User: The target is a bacterial GAF domain-containing protein: MDHKEGSTLATVFEKLKQPEPNWQQLLEDIISGFDCTTGTIHFLDQDTSLLQLQAHKGIPPFLIPKLSTIPIGKGMAGIAAERKEAVEMCNLQTDSSGVARPAAKETKVEGSIAAPMLLDGKLYGTLGIAKPVPYDFTEEERNDLLKIGEEMSRVLATR

The starting minibinder is: SEMLSLIVEIRPAPDGRGRAYHFVLRDQYGNERVKDATDANFGGVLSDEQAEQLVRVAPFFIFN

Here is the predicted structure of the unmutated complex.
């Protein structure tokens, strides 16, 4: 009997029925439910159209200022917001060999996805998660993440 | 969903202080967005571990 996986996401959906969820704890539950290590929640400031960082995990402190405010269209989160669809990173490559035009020295492959938070076509923010291994999120996982984003948006729309 | 690829080229910074980064984000249609940065843009000379962390997190915020 293995109920751990399903009960974690069910807990996320149950917490989203409450009017004032703990957004940091919710993010940590989402990350765990998708077997990830890293994540962010940004809420859209409707007046400025800027995504403001609401919760994060697994981000080194020196990078938090760079993630604090994201314009629509910038980075994975901004692109997900602009396109109103999930955005995945299927490849992450680095080349530290310099200018001599060698082949890429090392490819670090990380699975990451940013999902827009949408309710009735209206954007309320973005939800991002990542894991440090090669990974293609399944259609079910993408749909679950989008559904979580919809329920988060419902909470925001009613407050 | 939209699929993205990130390519990062890392070199010594021109002023000899830390690293310079050339980030290329490529979408599934072949469109590219490019950003150049140095360690100074992130608070000063980064350790090797911090540079690795930067490359992993950069897709979320860098570009434009």

Advisor: All structures and effects on binding here are computed predictions, not measurements.

User: The backbone of binder loop residue Asn41 hydrogen-bonds to target Lys66. Classify the mutant with aspartate in place of Asn41 as affinity-enhancing, affinity-reducing or neutral.

Advisor: Predicted to be neutral, so the starting design remains the running best. Asp41 keeps the bond, probably because a backbone contact depends little on the side chain.

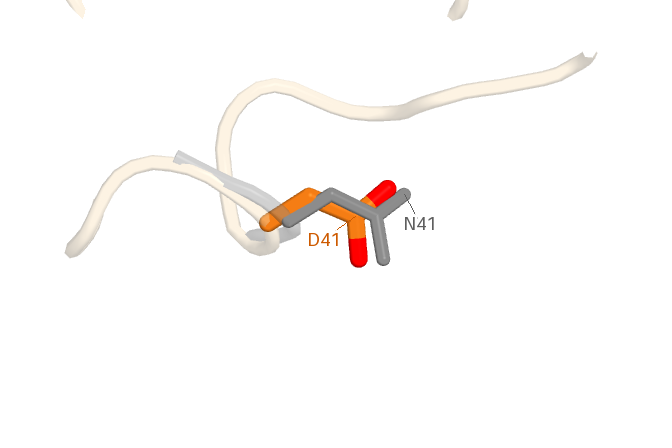
Aspartate (orange) in place of Asn41 (gray), with no target residue, blue in other close-ups, near enough to draw. Only one of the repeated predictions is pictured each time, with dashes for its possible hydrogen bonds; only those that persist from model to model count as bonds in the text.

User: Glu9, in the binder's first strand, grazes target Asp95, Gly98 and Val99. Is the mutant with proline in place of Glu9 going to bind worse?

Advisor: No, about equally in the prediction, and the change is not kept. Pro9 only brushes Asp95, and nearby binder contacts with target Ser96 and Gly98 lapse, apparently at little cost.

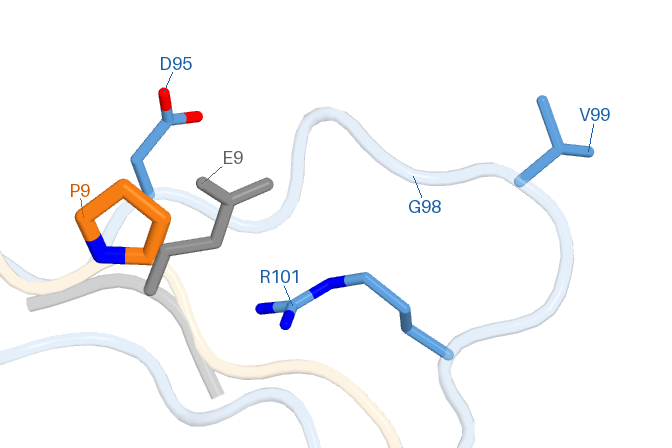
Proline in place of Glu9, with target Asp95, Gly98, Val99 and Arg101.

User: Binder Glu2, in the same strand, forms a salt bridge with target Arg83, lies near Glu85 and touches Val87. If I introduce isoleucine in place of Glu2, does binding go down?

Advisor: No, predicted binding goes up, and this becomes the running best. Ile2 rests against Arg83, Glu85 and Val87 and keeps the backbone hydrogen bonds to target Ala86 and Glu88. Removing repulsion from Glu85 and adding a branched, strand-friendly side chain probably outweighs the lost salt bridge.

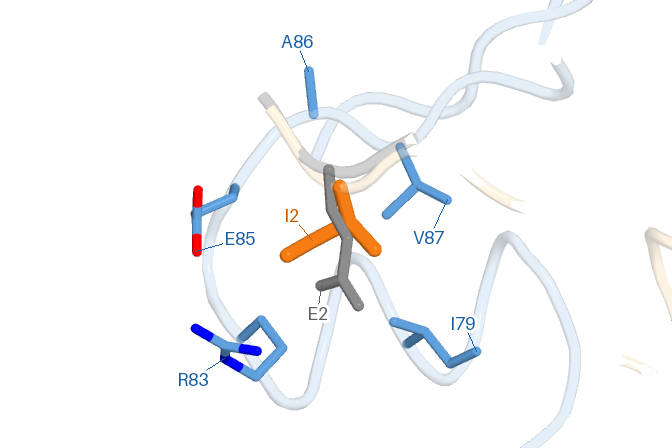
Isoleucine in place of Glu2, with target Arg83, Glu85 and Val87.

User: Leu25, in the binder's second strand, lightly touches target Gly75, Ile79 and Met89. Briefly: isoleucine in place of Leu25, and binding?

Advisor: No predicted effect, so leucine stays. Ile25 has no stable contact with the target, which suggests those light touches contribute little.

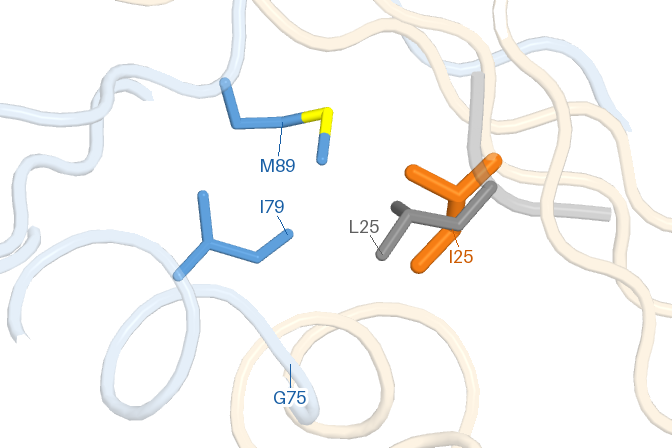
Isoleucine in place of Leu25, with target Gly75, Ile79 and Met89.

User: Val57, in the binder's helix, sits against target Leu63. How would you classify phenylalanine in place of Val57?

Advisor: Affinity-enhancing in the prediction, so Phe57 joins Ile2 in the running best. The ring reaches target Ile59 and Pro60 as well as Leu63, and likely covers this hydrophobic patch more fully than valine can. Elsewhere, binder Phe61 gains contact with Leu63, and binder Arg11 forms a salt bridge with target Asp95.

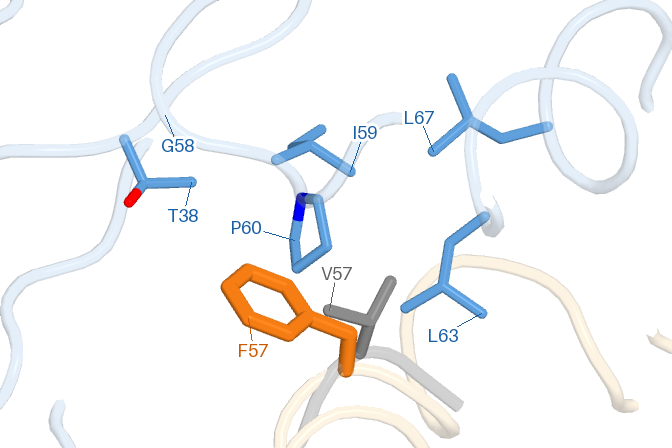
Phenylalanine in place of Val57, with target Thr38, Ile59, Pro60 and Leu63.

User: Binder Leu54, also in the helix, now only skims target Leu63. Will isoleucine in place of Leu54 make binding worse?

Advisor: No, it is expected to be about the same, and leucine stays. Ile54 meets target Phe62 while binder Leu46 loses touch with that ring, so one hydrophobic contact may simply replace another.

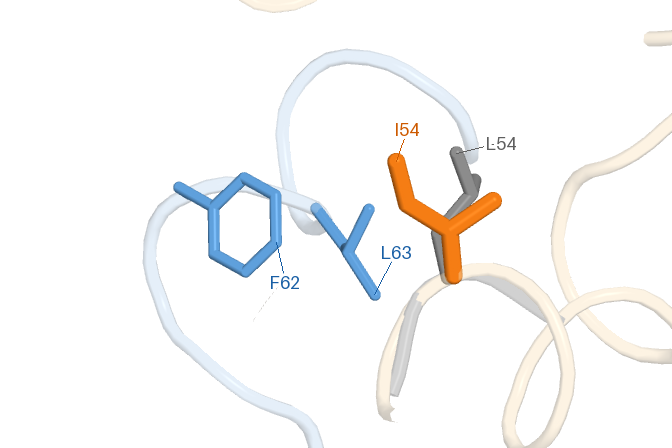
Isoleucine in place of Leu54, with target Phe62 and Leu63.

User: Binder loop residue Leu46 leans on target Phe62. If I put tryptophan in place of Leu46, does binding go down?

Advisor: Yes, predicted binding drops, so Leu46 is retained. Trp46 still touches Phe62, but binder Phe42 loses its contacts with target Phe62 and Leu63. The bulky indole may crowd its neighbor off the patch.

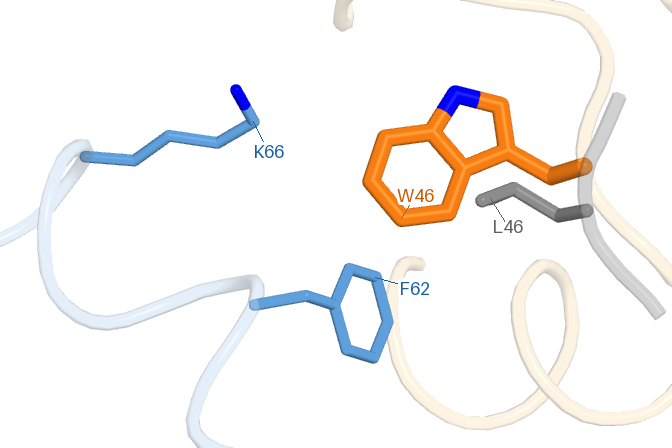
Tryptophan in place of Leu46, with target Phe62 and Lys66.

User: Phe61, in the binder's helix, lies against target Leu63, Lys66 and Leu67. In short, what does glutamine in place of Phe61 do to binding?

Advisor: Nothing appreciable is predicted, and the running best stands. Gln61 reaches the same residues, so an aromatic ring seems dispensable here.

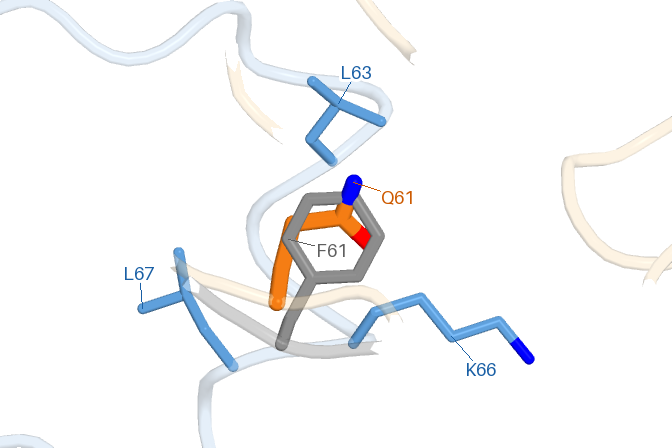
Glutamine in place of Phe61, with target Leu63, Lys66 and Leu67.

User: Binder helix residue Gln50 touches target Phe62. Is tyrosine in place of Gln50 affinity-enhancing, affinity-reducing or neutral?

Advisor: Neutral, as modelled, so glutamine stays. Tyr50 also contacts Phe62, while binder Phe42 loses its contact there, perhaps cancelling any benefit from the new ring.

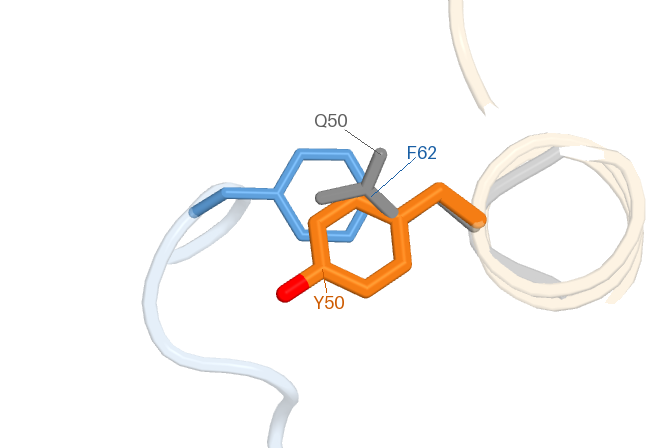
Tyrosine in place of Gln50, with target Phe62.

User: Tyr29, in a binder loop, just brushes target Arg83. Is the mutant with glutamine in place of Tyr29 going to bind worse?

Advisor: No, it is predicted to bind about equally, and it is set aside. Gln29 makes no lasting target contact, and the tyrosine probably offers little to lose.

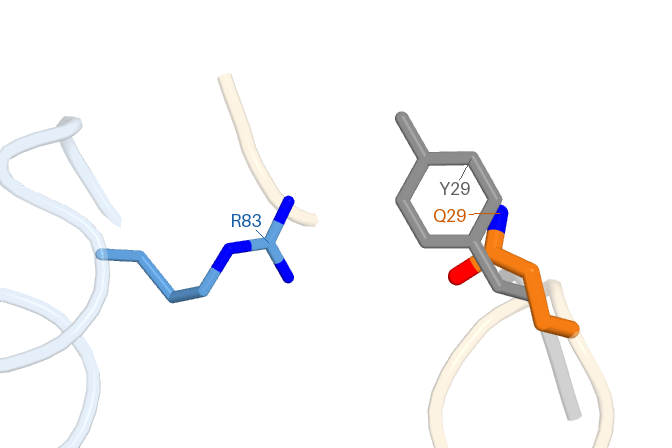
Glutamine in place of Tyr29, with target Arg83.

User: Arg11, in the binder's first strand, forms a salt bridge with target Asp95 and hydrogen-bonds to its backbone. With tyrosine in place of Arg11, does binding fall?

Advisor: No, computed binding holds steady, and arginine stays. Tyr11 gives up both interactions and settles against target Gly98. Either that packing compensates, or the polar contacts are worth little, as is common where water competes for them.

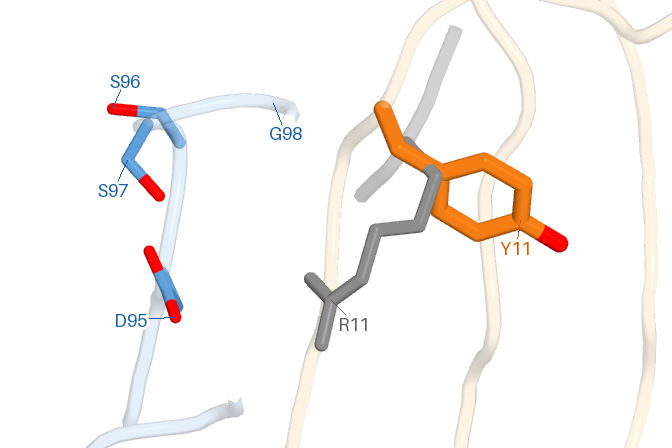
Tyrosine in place of Arg11, with target Asp95, Ser96, Ser97 and Gly98.

User: Binder helix residue Pro59 nestles against target Met76 and Met89 and shares a backbone hydrogen bond with Met76. Briefly: phenylalanine in place of Pro59, and binding?

Advisor: It impairs predicted binding, so proline stays. Phe59 touches both methionines plus target Ser112 and Ala130, but the backbone bond is gone. Binder Phe60 shifts from Ser112 to target Thr38, Thr40 and Leu67, and binder Arg11 lets go of target Asp95. The large ring seems to disturb a close fit despite adding contacts.

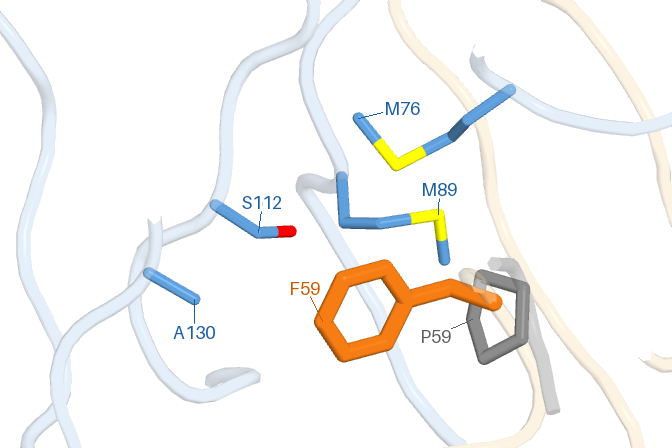
Phenylalanine in place of Pro59, with target Met76, Met89, Ser112 and Ala130.

User: Back to binder Leu54 and its slight contact with target Leu63. Classify the mutant with glutamate in place of Leu54.

Advisor: Strongly affinity-reducing in the prediction, and not kept. Glu54 lies against target Phe62 and Leu63 and forms a salt bridge with target Lys66, while binder Asn41 loses its bond to Lys66 and binder Phe42 leaves Phe62. Since isoleucine is tolerated here, the likely cost is stripping water from a charge beside a hydrophobic patch, which the salt bridge does not repay.

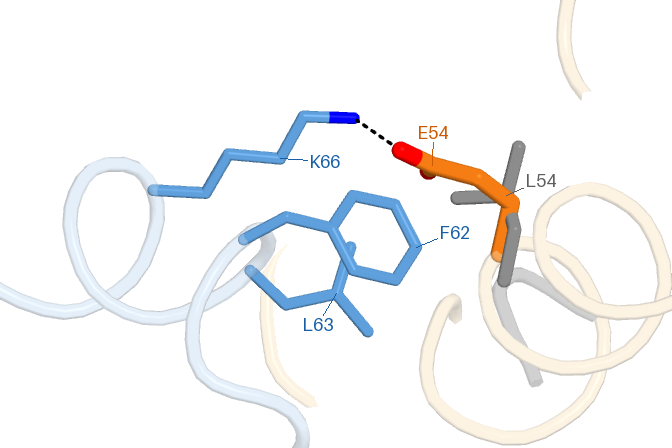
Glutamate in place of Leu54, with target Phe62, Leu63 and Lys66.

User: Asn64, at the binder's C-terminus, grazes target Lys74 and Gly75. Will the mutant with aspartate in place of Asn64 bind worse?

Advisor: No, about equally by prediction, so asparagine remains. Asp64 has no steady target partner. Binder Ser5 gains a hydrogen bond to target Asn91 and binder Arg11 loses its hold on target Asp95, with no evident net effect.

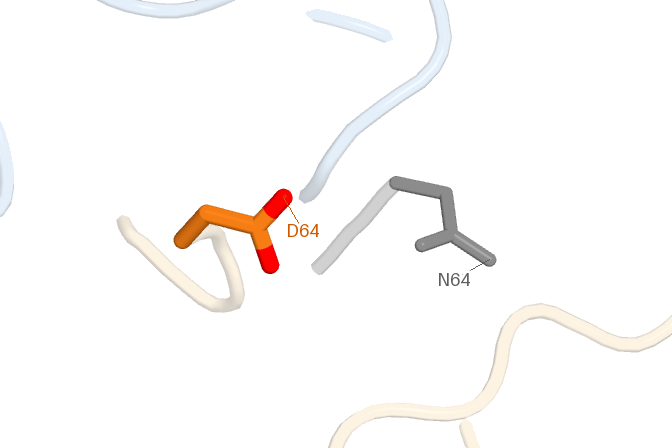
Aspartate in place of Asn64, with the old binder laid onto the new pose and no target residue near enough to draw.

User: Binder Tyr29 still has its glancing contact with target Arg83. If I introduce arginine in place of Tyr29, does binding go down?

Advisor: No, it is expected to hold steady, and the running best is unchanged. Like glutamine, Arg29 finds no stable contact, suggesting that this position lies at the margin of the interface.

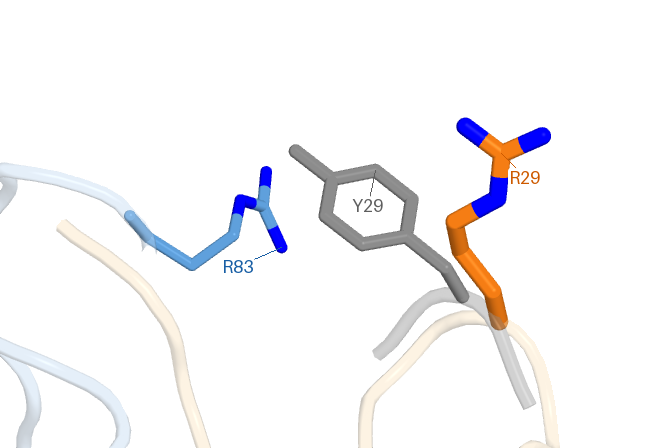
Arginine in place of Tyr29, with target Arg83.

User: Arg33, in the binder's third strand, hydrogen-bonds to the backbone of target Gly73, touches Ile79 and forms a salt bridge with Glu82. Briefly: glutamine in place of Arg33, and binding?

Advisor: It improves predicted binding, and the change is carried forward. Gln33 gives up Ile79 and Glu82 but hydrogen-bonds to the backbones of both target Gly73 and Gly75. Binder Leu4 also gains contact with target Met76, and binder Leu25 with Gly75. The shorter amide probably fits this glycine-containing loop better and lets its neighbors close in.

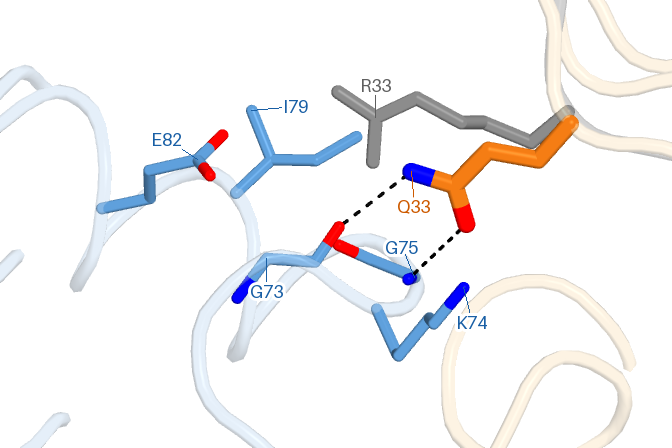
Glutamine in place of Arg33, with target Gly73, Gly75, Ile79 and Glu82.

User: Which design is best overall?

Advisor: The one carrying Ile2, Gln33 and Phe57, whose interface is confidently predicted and ranks far above that of the start: SIMLSLIVEIRPAPDGRGRAYHFVLRDQYGNEQVKDATDANFGGVLSDEQAEQLVRFAPFFIFN

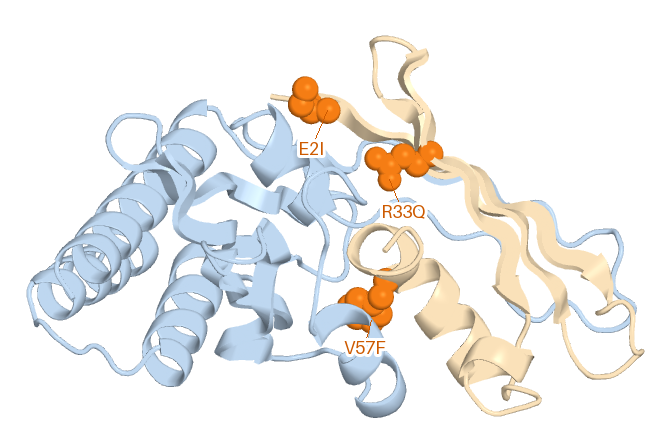
The whole final complex, with the target pale blue, the binder pale orange and the side chains that differ from the start as orange spheres.

User: What does this target want from a binder?

Advisor: The predictions favor a binder strand, running through positions 2 to 10, that pairs backbone to backbone with the target between Ala86 and Asp95. At position 2, near target Glu85, hydrophobic isoleucine does better than an acid. At position 33, a neutral amide that bonds to the backbone of target Gly73 and Gly75 does better than arginine.

In the binder's helix, they favor an aromatic ring at 57 over target Ile59, Pro60 and Leu63, a compact proline at 59 against target Met76 and Met89, and an aliphatic side chain at 54. Leucine at loop position 46 suits target Phe62. Binder positions 9, 11, 25, 29, 41, 50, 61 and 64 tolerate the changes tried without gaining from them.

The predictions argue against bulky rings at 46 or 59 and, above all, a negative charge at 54. Across these mutants, a close fit and backbone hydrogen bonds appear to count for more than salt bridges.